# Editing a minibinder against a mycobacterial deazaflavin-dependent oxidoreductase

A methionine begins the target chain and lies in a loop at the site examined here, next to a stretch of strand. The target was a nitroreductase family deazaflavin-dependent oxidoreductase from Mycobacteriaceae, possibly a single domain of it, and the binder was a helical miniprotein of 63 residues.

Target sequence: MAIIEHTGRKSGKSYQTPVVAFVVGGTLSEVLNYGTKSDWVRNVESAGSAPVVHQGKRYELTSPRILPLDSAEPPPAVRVIRGPTRSALHATLTPP

Starting binder: MSLLEELGEKHLRGAKNIGQLTRALDAVFREYVRRVRSGSPAAIAAFEDFAQPATQEWHRRQQ

Modelled complex:
Amino acid sequence: MAIIEHTGRKSGKSYQTPVVAFVVGGTLSEVLNYGTKSDWVRNVESAGSAPVVHQGKRYELTSPRILPLDSAEPPPAVRVIRGPTRSALHATLTPP
Amino acid sequence: MSLLEELGEKHLRGAKNIGQLTRALDAVFREYVRRVRSGSPAAIAAFEDFAQPATQEWHRRQQ
Repeated sequence: MAIIEHTGRKSGKSYQTPVVAFVVGGTLSEVLNYGTKSDWVRNVESAGSAPVVHQGKRYELTSPRILPLDSAEPPPAVRVIRGPTRSALHATLTPP
Repeated sequence: MSLLEELGEKHLRGAKNIGQLTRALDAVFREYVRRVRSGSPAAIAAFEDFAQPATQEWHRRQQ
């Protein structure tokens, strides 16, 4: 579980969105159940980074990319969902 | 009251900071998946639909 803080592209308001995310080896991967057009995804892509809280610790999410679930970069654990047409947000988590 | 709302009341009431909130939400998700015996896309979507307003309400209560 991760909470992603993101800023609205037009409003400038801060939002916190809880997401089911896999955190492995300094990366974050989240299966995009609502597609790539959800507000948090668009806001994170626009900003290029976002604060994240995972297991009570703060990180910075950087280099967000939207990848097919069957790509080599997301960890195999994200493939728990059948259906190769779905995508994941894949990014680097760095300590602040 | 739905299963997710029941689990949310069980686990989220005691969270006093954002770190505890993330752990509580993880507990809700794990118990939900166990109870419905499914980690499918539909189960994850149902959880996330519950979790977003629950997180917003928790923040309101902290102020």

All structures and outcomes were computed, and none was confirmed by experiment. Each candidate was made from the running best and compared with it. The starting binder, which had no reliably predicted position on the target, was the first running best.

## E48->S + D49->Q + Q52->H

Taken together, E48->S + D49->Q + Q52->H was predicted to bind less tightly than the starting binder. The edits removed two negative charges from binder helix 3 and introduced a histidine. Neither design docked convincingly, so no contact could account for the difference.

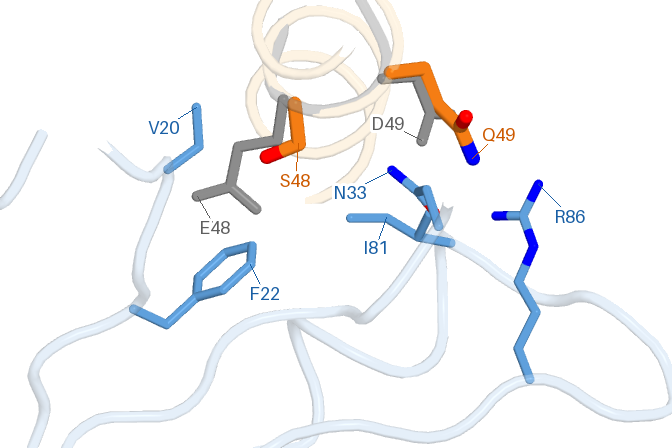
E48->S and D49->Q near target V20, N33 and I81, with old side chains in gray, new ones in orange and target residues in blue. In every panel, a dashed line is a polar contact in that particular model; a bond that most other predictions lack is treated as absent in the text.

## T22->Y + A45->F + E48->R

The computed effect of T22->Y + A45->F + E48->R was unfavorable. The candidate added an aromatic ring to each of helices 2 and 3 and reversed the charge at binder position 48. Its placement remained uncertain, and the three effects could not be separated.

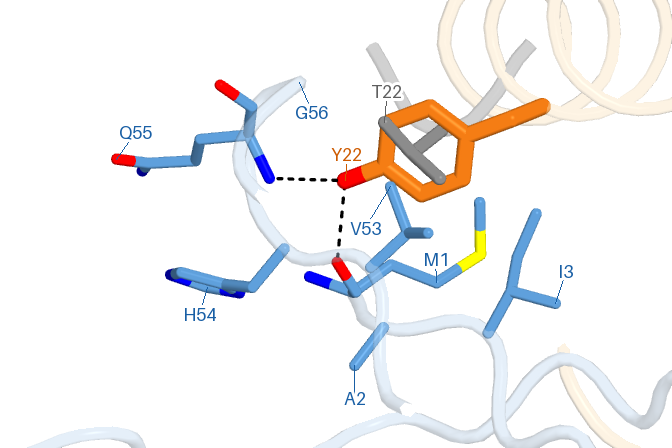
T22->Y with target M1 to I3 and V53 to G56.

## E48->M

Under E48->M, predicted affinity went down. A flexible, nonpolar side chain replaced the helix 3 carboxylate, but the binder still lacked a defined interface from which to explain the decline.

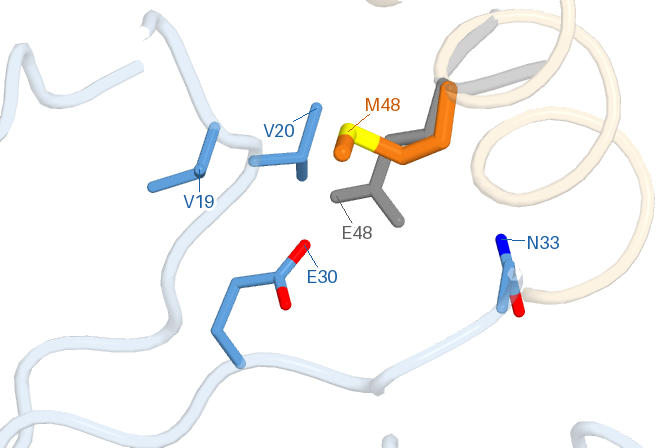
E48->M with target V19, V20, E30 and N33.

## T22->K

T22->K left modelled affinity below that of the running best. The long, positively charged lysine on helix 2 produced no dependable binding mode, and the starting binder was kept.

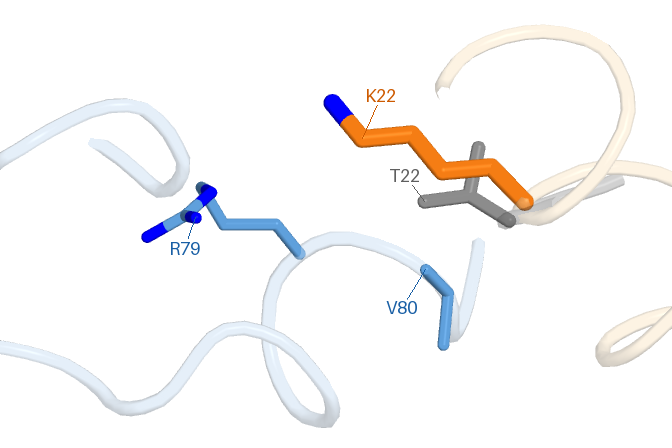
T22->K with target R79 and V80.

## L21->F + T22->I + H59->Y

The L21->F + T22->I + H59->Y candidate may well bind more tightly than the running best, according to the prediction. A defined interface appeared where there had been none. On helix 2, F21 rested against target I3, and I22 against target M1, I3 and V53. On helix 3, Y59 touched target I3 and Q16 and hydrogen-bonded to target E5.

All three new side chains met target I3, suggesting that added nonpolar surface helped seat the helices on this strand. No single edit could be credited, and all three were carried forward.

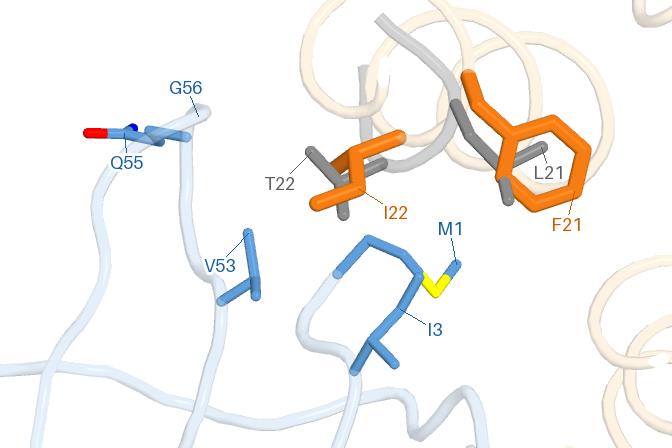
T22->I and L21->F with target M1, I3, V53, Q55 and G56.

## G39->R

G39->R was unfavorable in the prediction. Binder G39 lay in a loop and had no consistent contact with the target, yet with arginine the complex became uncertain. The contacts offered no explanation, although the loop may need a backbone shape that glycine adopts more easily.

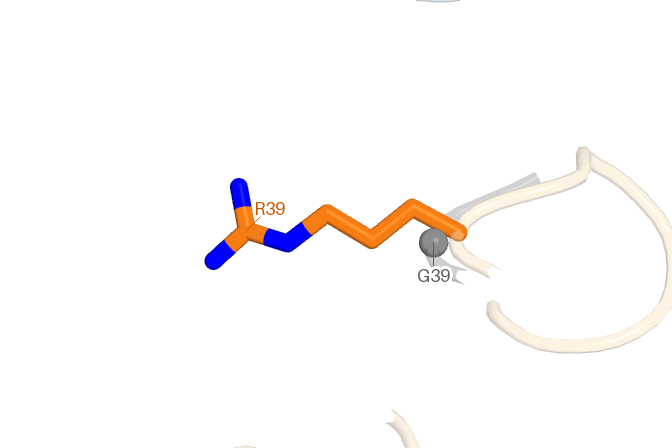
G39->R, with no target residue near enough to be drawn.

## E48->L + Q52->K + Q56->H

With E48->L + Q52->K + Q56->H, expected affinity fell. All three original helix 3 residues had hydrogen-bonded to the target backbone, E48 at V20 and both glutamines at Q16. Binder Q52 had also touched target T17.

The candidate had no reliable placement. Leucine removed a like-charge pairing with target E30, but its side chain cannot hydrogen-bond, and disruption of the backbone bonds may have outweighed any relief.

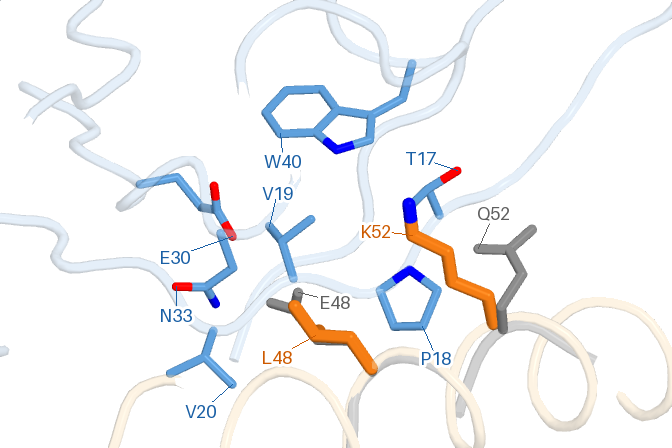
E48->L and Q52->K with target T17 to V20, E30 and N33.

## I22->E

I22->E raised predicted affinity far above that of the running best. Binder I22 had lain against target M1, I3 and V53. Glutamate kept I3 and V53, added target H54, and hydrogen-bonded to the backbone of target Q55 and G56.

The position evidently suited a side chain with a nonpolar stem and a tip able to accept hydrogen bonds from the loop. The gain came despite losses elsewhere: binder T55 and Q56 lost their contacts with target Q16, and Y59 left target I3. E22 was carried forward.

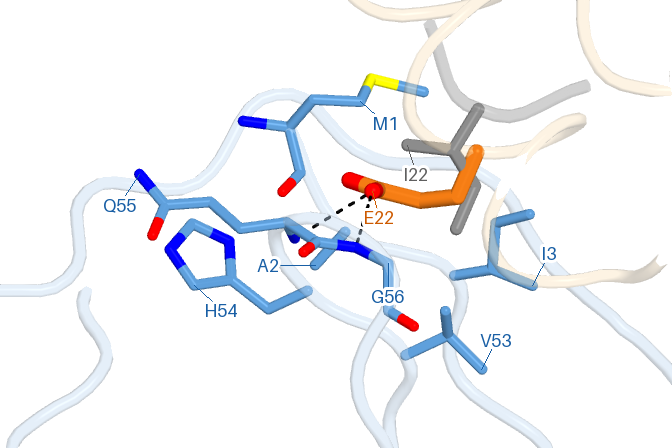
I22->E with target M1 to I3 and V53 to G56.

## Y59->L

Taken alone, Y59->L was predicted to tighten binding. Leucine lay against target Q16, as tyrosine had. Elsewhere, binder Q56 regained its hydrogen bond to the Q16 backbone and binder E22 picked up target A2. The smaller side chain may have let helix 3 settle better against the strand, and L59 joined the running best.

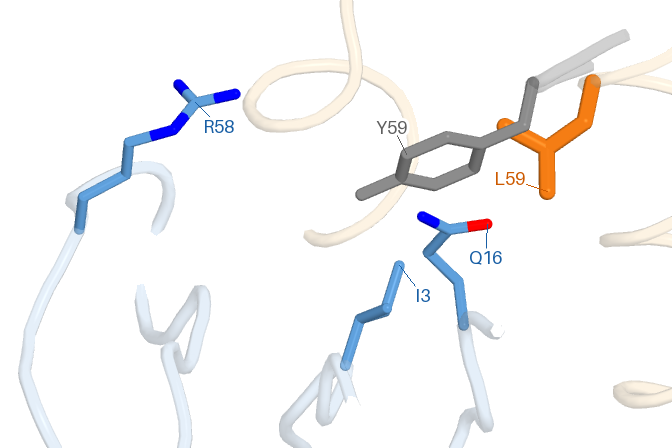
Y59->L with target I3, Q16 and R58.

## I18->T + E48->D + A51->V

The modelled effect of I18->T + E48->D + A51->V was strongly unfavorable, and the binder no longer had a defined position. I18 on helix 2 had covered target I3 and V53. On helix 3, E48 had bonded to the backbone of target V20, and A51 had sat against target P18.

Threonine offers less nonpolar surface, aspartate has a shorter reach, and valine needs more room than alanine. Any of these could have contributed.

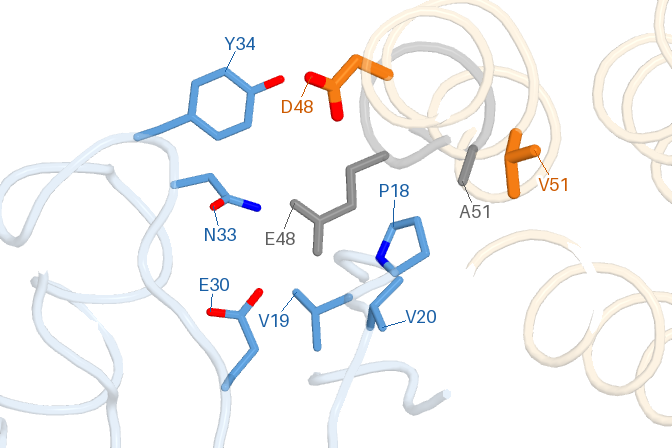
E48->D and A51->V with target P18 to V20, E30, N33 and Y34.

## D49->W

Under D49->W, predicted affinity dropped sharply. Binder D49 on helix 3 had hydrogen-bonded to target Y34, whereas the tryptophan candidate could not be placed with confidence. A carboxylate is a good partner for a tyrosine hydroxyl, so the loss of that partner, the bulk of the indole, or both were plausible causes.

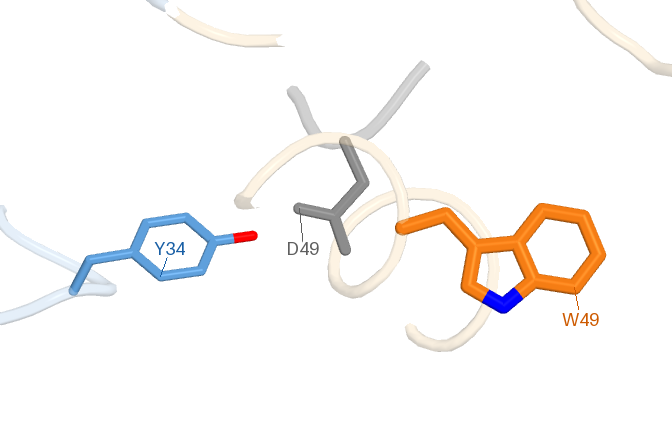
D49->W with target Y34.

## F47->Y

F47->Y diminished computed affinity relative to the running best. Both rings on helix 3 lay against target M1 and V20, so the contacts did not distinguish them. The added hydroxyl may have been poorly accommodated between these nonpolar side chains.

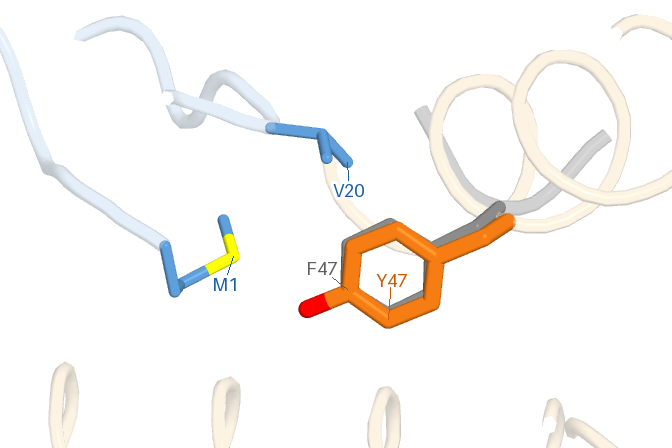
F47->Y with target M1 and V20.

## F29->Y

The F29->Y variant was expected to bind about as tightly as the running best. The helix 2 ring stayed against target V20, and binder E48 gained a contact with target V19. The hydroxyl seemed to have more room here than at binder position 47, but it brought no clear benefit and F29 was kept.

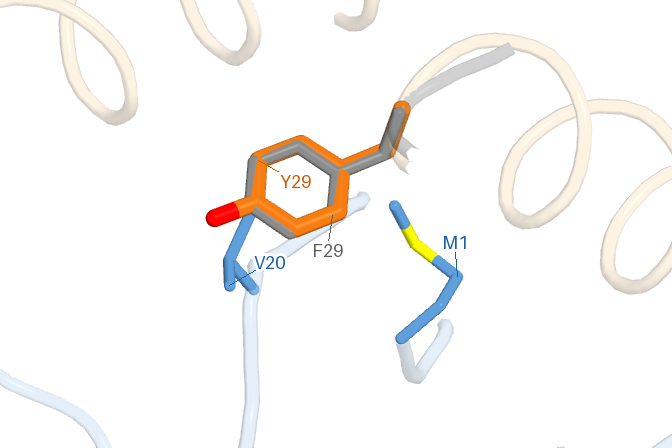
F29->Y with target M1 and V20.

## E22->A

E22->A was highly unfavorable for predicted binding. Binder E22 had touched target M1, A2, I3, V53 and H54 while bonding to the backbone of target Q55 and G56. With alanine, which has neither the reach nor the carboxylate, the docking became unreliable. This single edit supported reading E22 as an anchor.

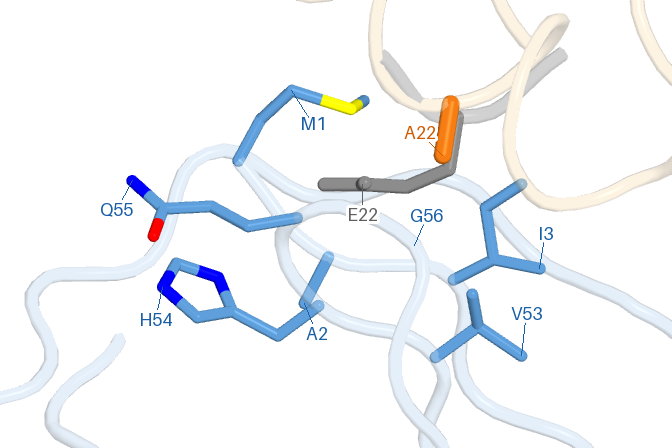
E22->A with target M1 to I3 and V53 to G56.

## L59->F

With L59->F, modelled affinity went down steeply. Leucine had rested on target Q16, but the binder now adopted a different pose in which F59 met target V20. Both aromatic residues compared with leucine had fared worse, though ring size alone could not explain the shift, since tyrosine had stayed at Q16.

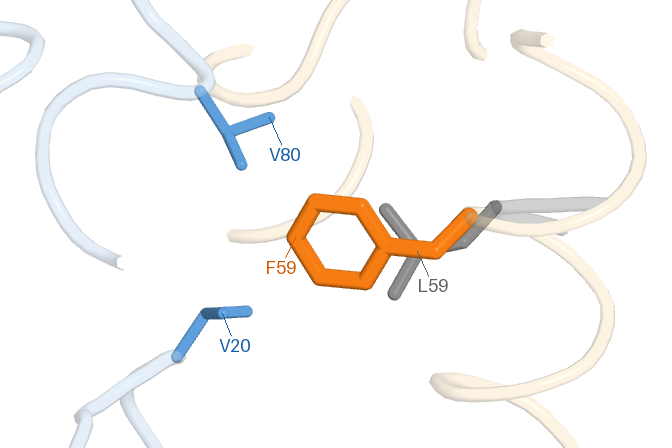
L59->F with target V20 and V80.

## F47->W

F47->W reduced predicted affinity from that of the running best. Tryptophan kept the contacts with target M1 and V20, but other parts of helix 3 rearranged. Binder P41 exchanged target I81 and R86 for R82. The backbone of binder A45 lost its hydrogen bond to target Y34, which binder E48 now touched. Together with the tyrosine result, this suggested a space poorly suited to anything larger than phenylalanine.

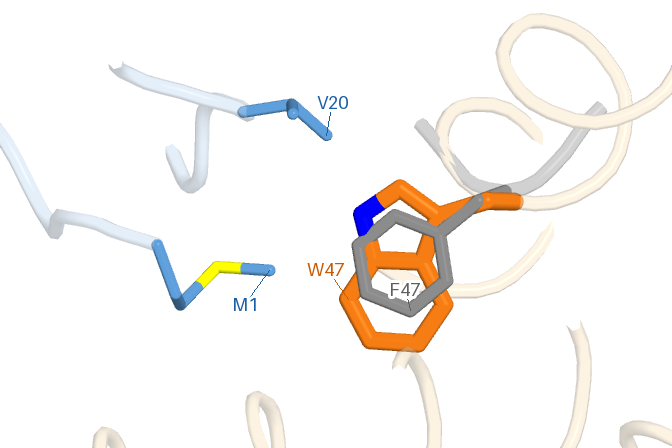
F47->W with target M1 and V20.

## I18->N + F47->I + A51->W

Taken together, I18->N + F47->I + A51->W was predicted to bind far less tightly, and no dependable complex emerged. The edits put a polar amide where binder I18 had met target I3 and V53, removed the ring from target M1 and V20, and placed a large indole where alanine had faced target P18. Each could have disturbed nonpolar packing, but their shares were unresolved.

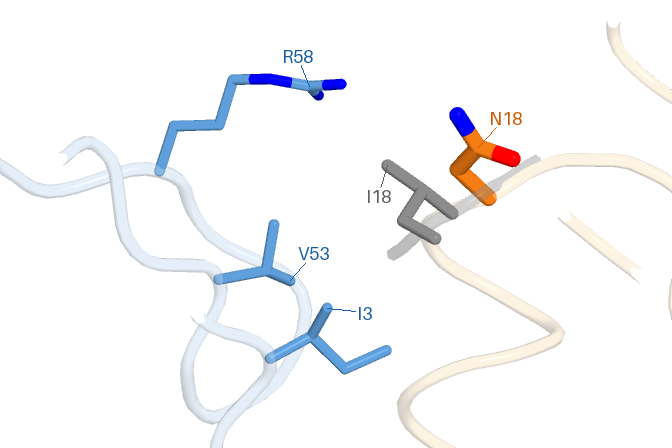
I18->N with target I3, V53 and R58.

## What this target wants from a binder

The best design overall was the Y59->L candidate, which differed from the start by L21->F + T22->E + H59->L. It had a confidently modelled interface and was predicted to bind far better than the starting binder.

Final binder: MSLLEELGEKHLRGAKNIGQFERALDAVFREYVRRVRSGSPAAIAAFEDFAQPATQEWLRRQQ

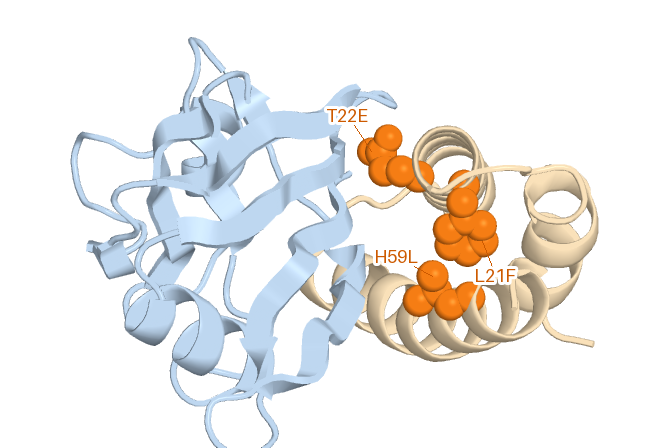
The final complex, with the target in pale blue, the binder in pale orange and the side chains that differ from the start as orange spheres.

On helix 2, the predictions favored glutamate at binder position 22, its stem against target I3 and V53 and its tip bonded to the Q55 and G56 backbone. Nonpolar I18 shared the I3 and V53 surface, although it was only edited in combination. Binder L25 and D26 met target M1, and either phenylalanine or tyrosine at position 29 served against target V20. F21 was retained but had no contact in the final interface.

On helix 3, the predictions favored phenylalanine at position 47 against target M1 and V20, aspartate at 49 for target Y34, and leucine at 59 against target Q16. Binder E48 and Q56 bonded to the target backbone, and small A51 faced target P18, though their individual contributions to this interface were not isolated. Every candidate that replaced E48 fared worse, despite its proximity to target E30.

The predictions argued against truncating binder E22, enlarging F47, placing tryptophan at 49 or an aromatic ring at 59, and replacing the loop residue G39 with arginine.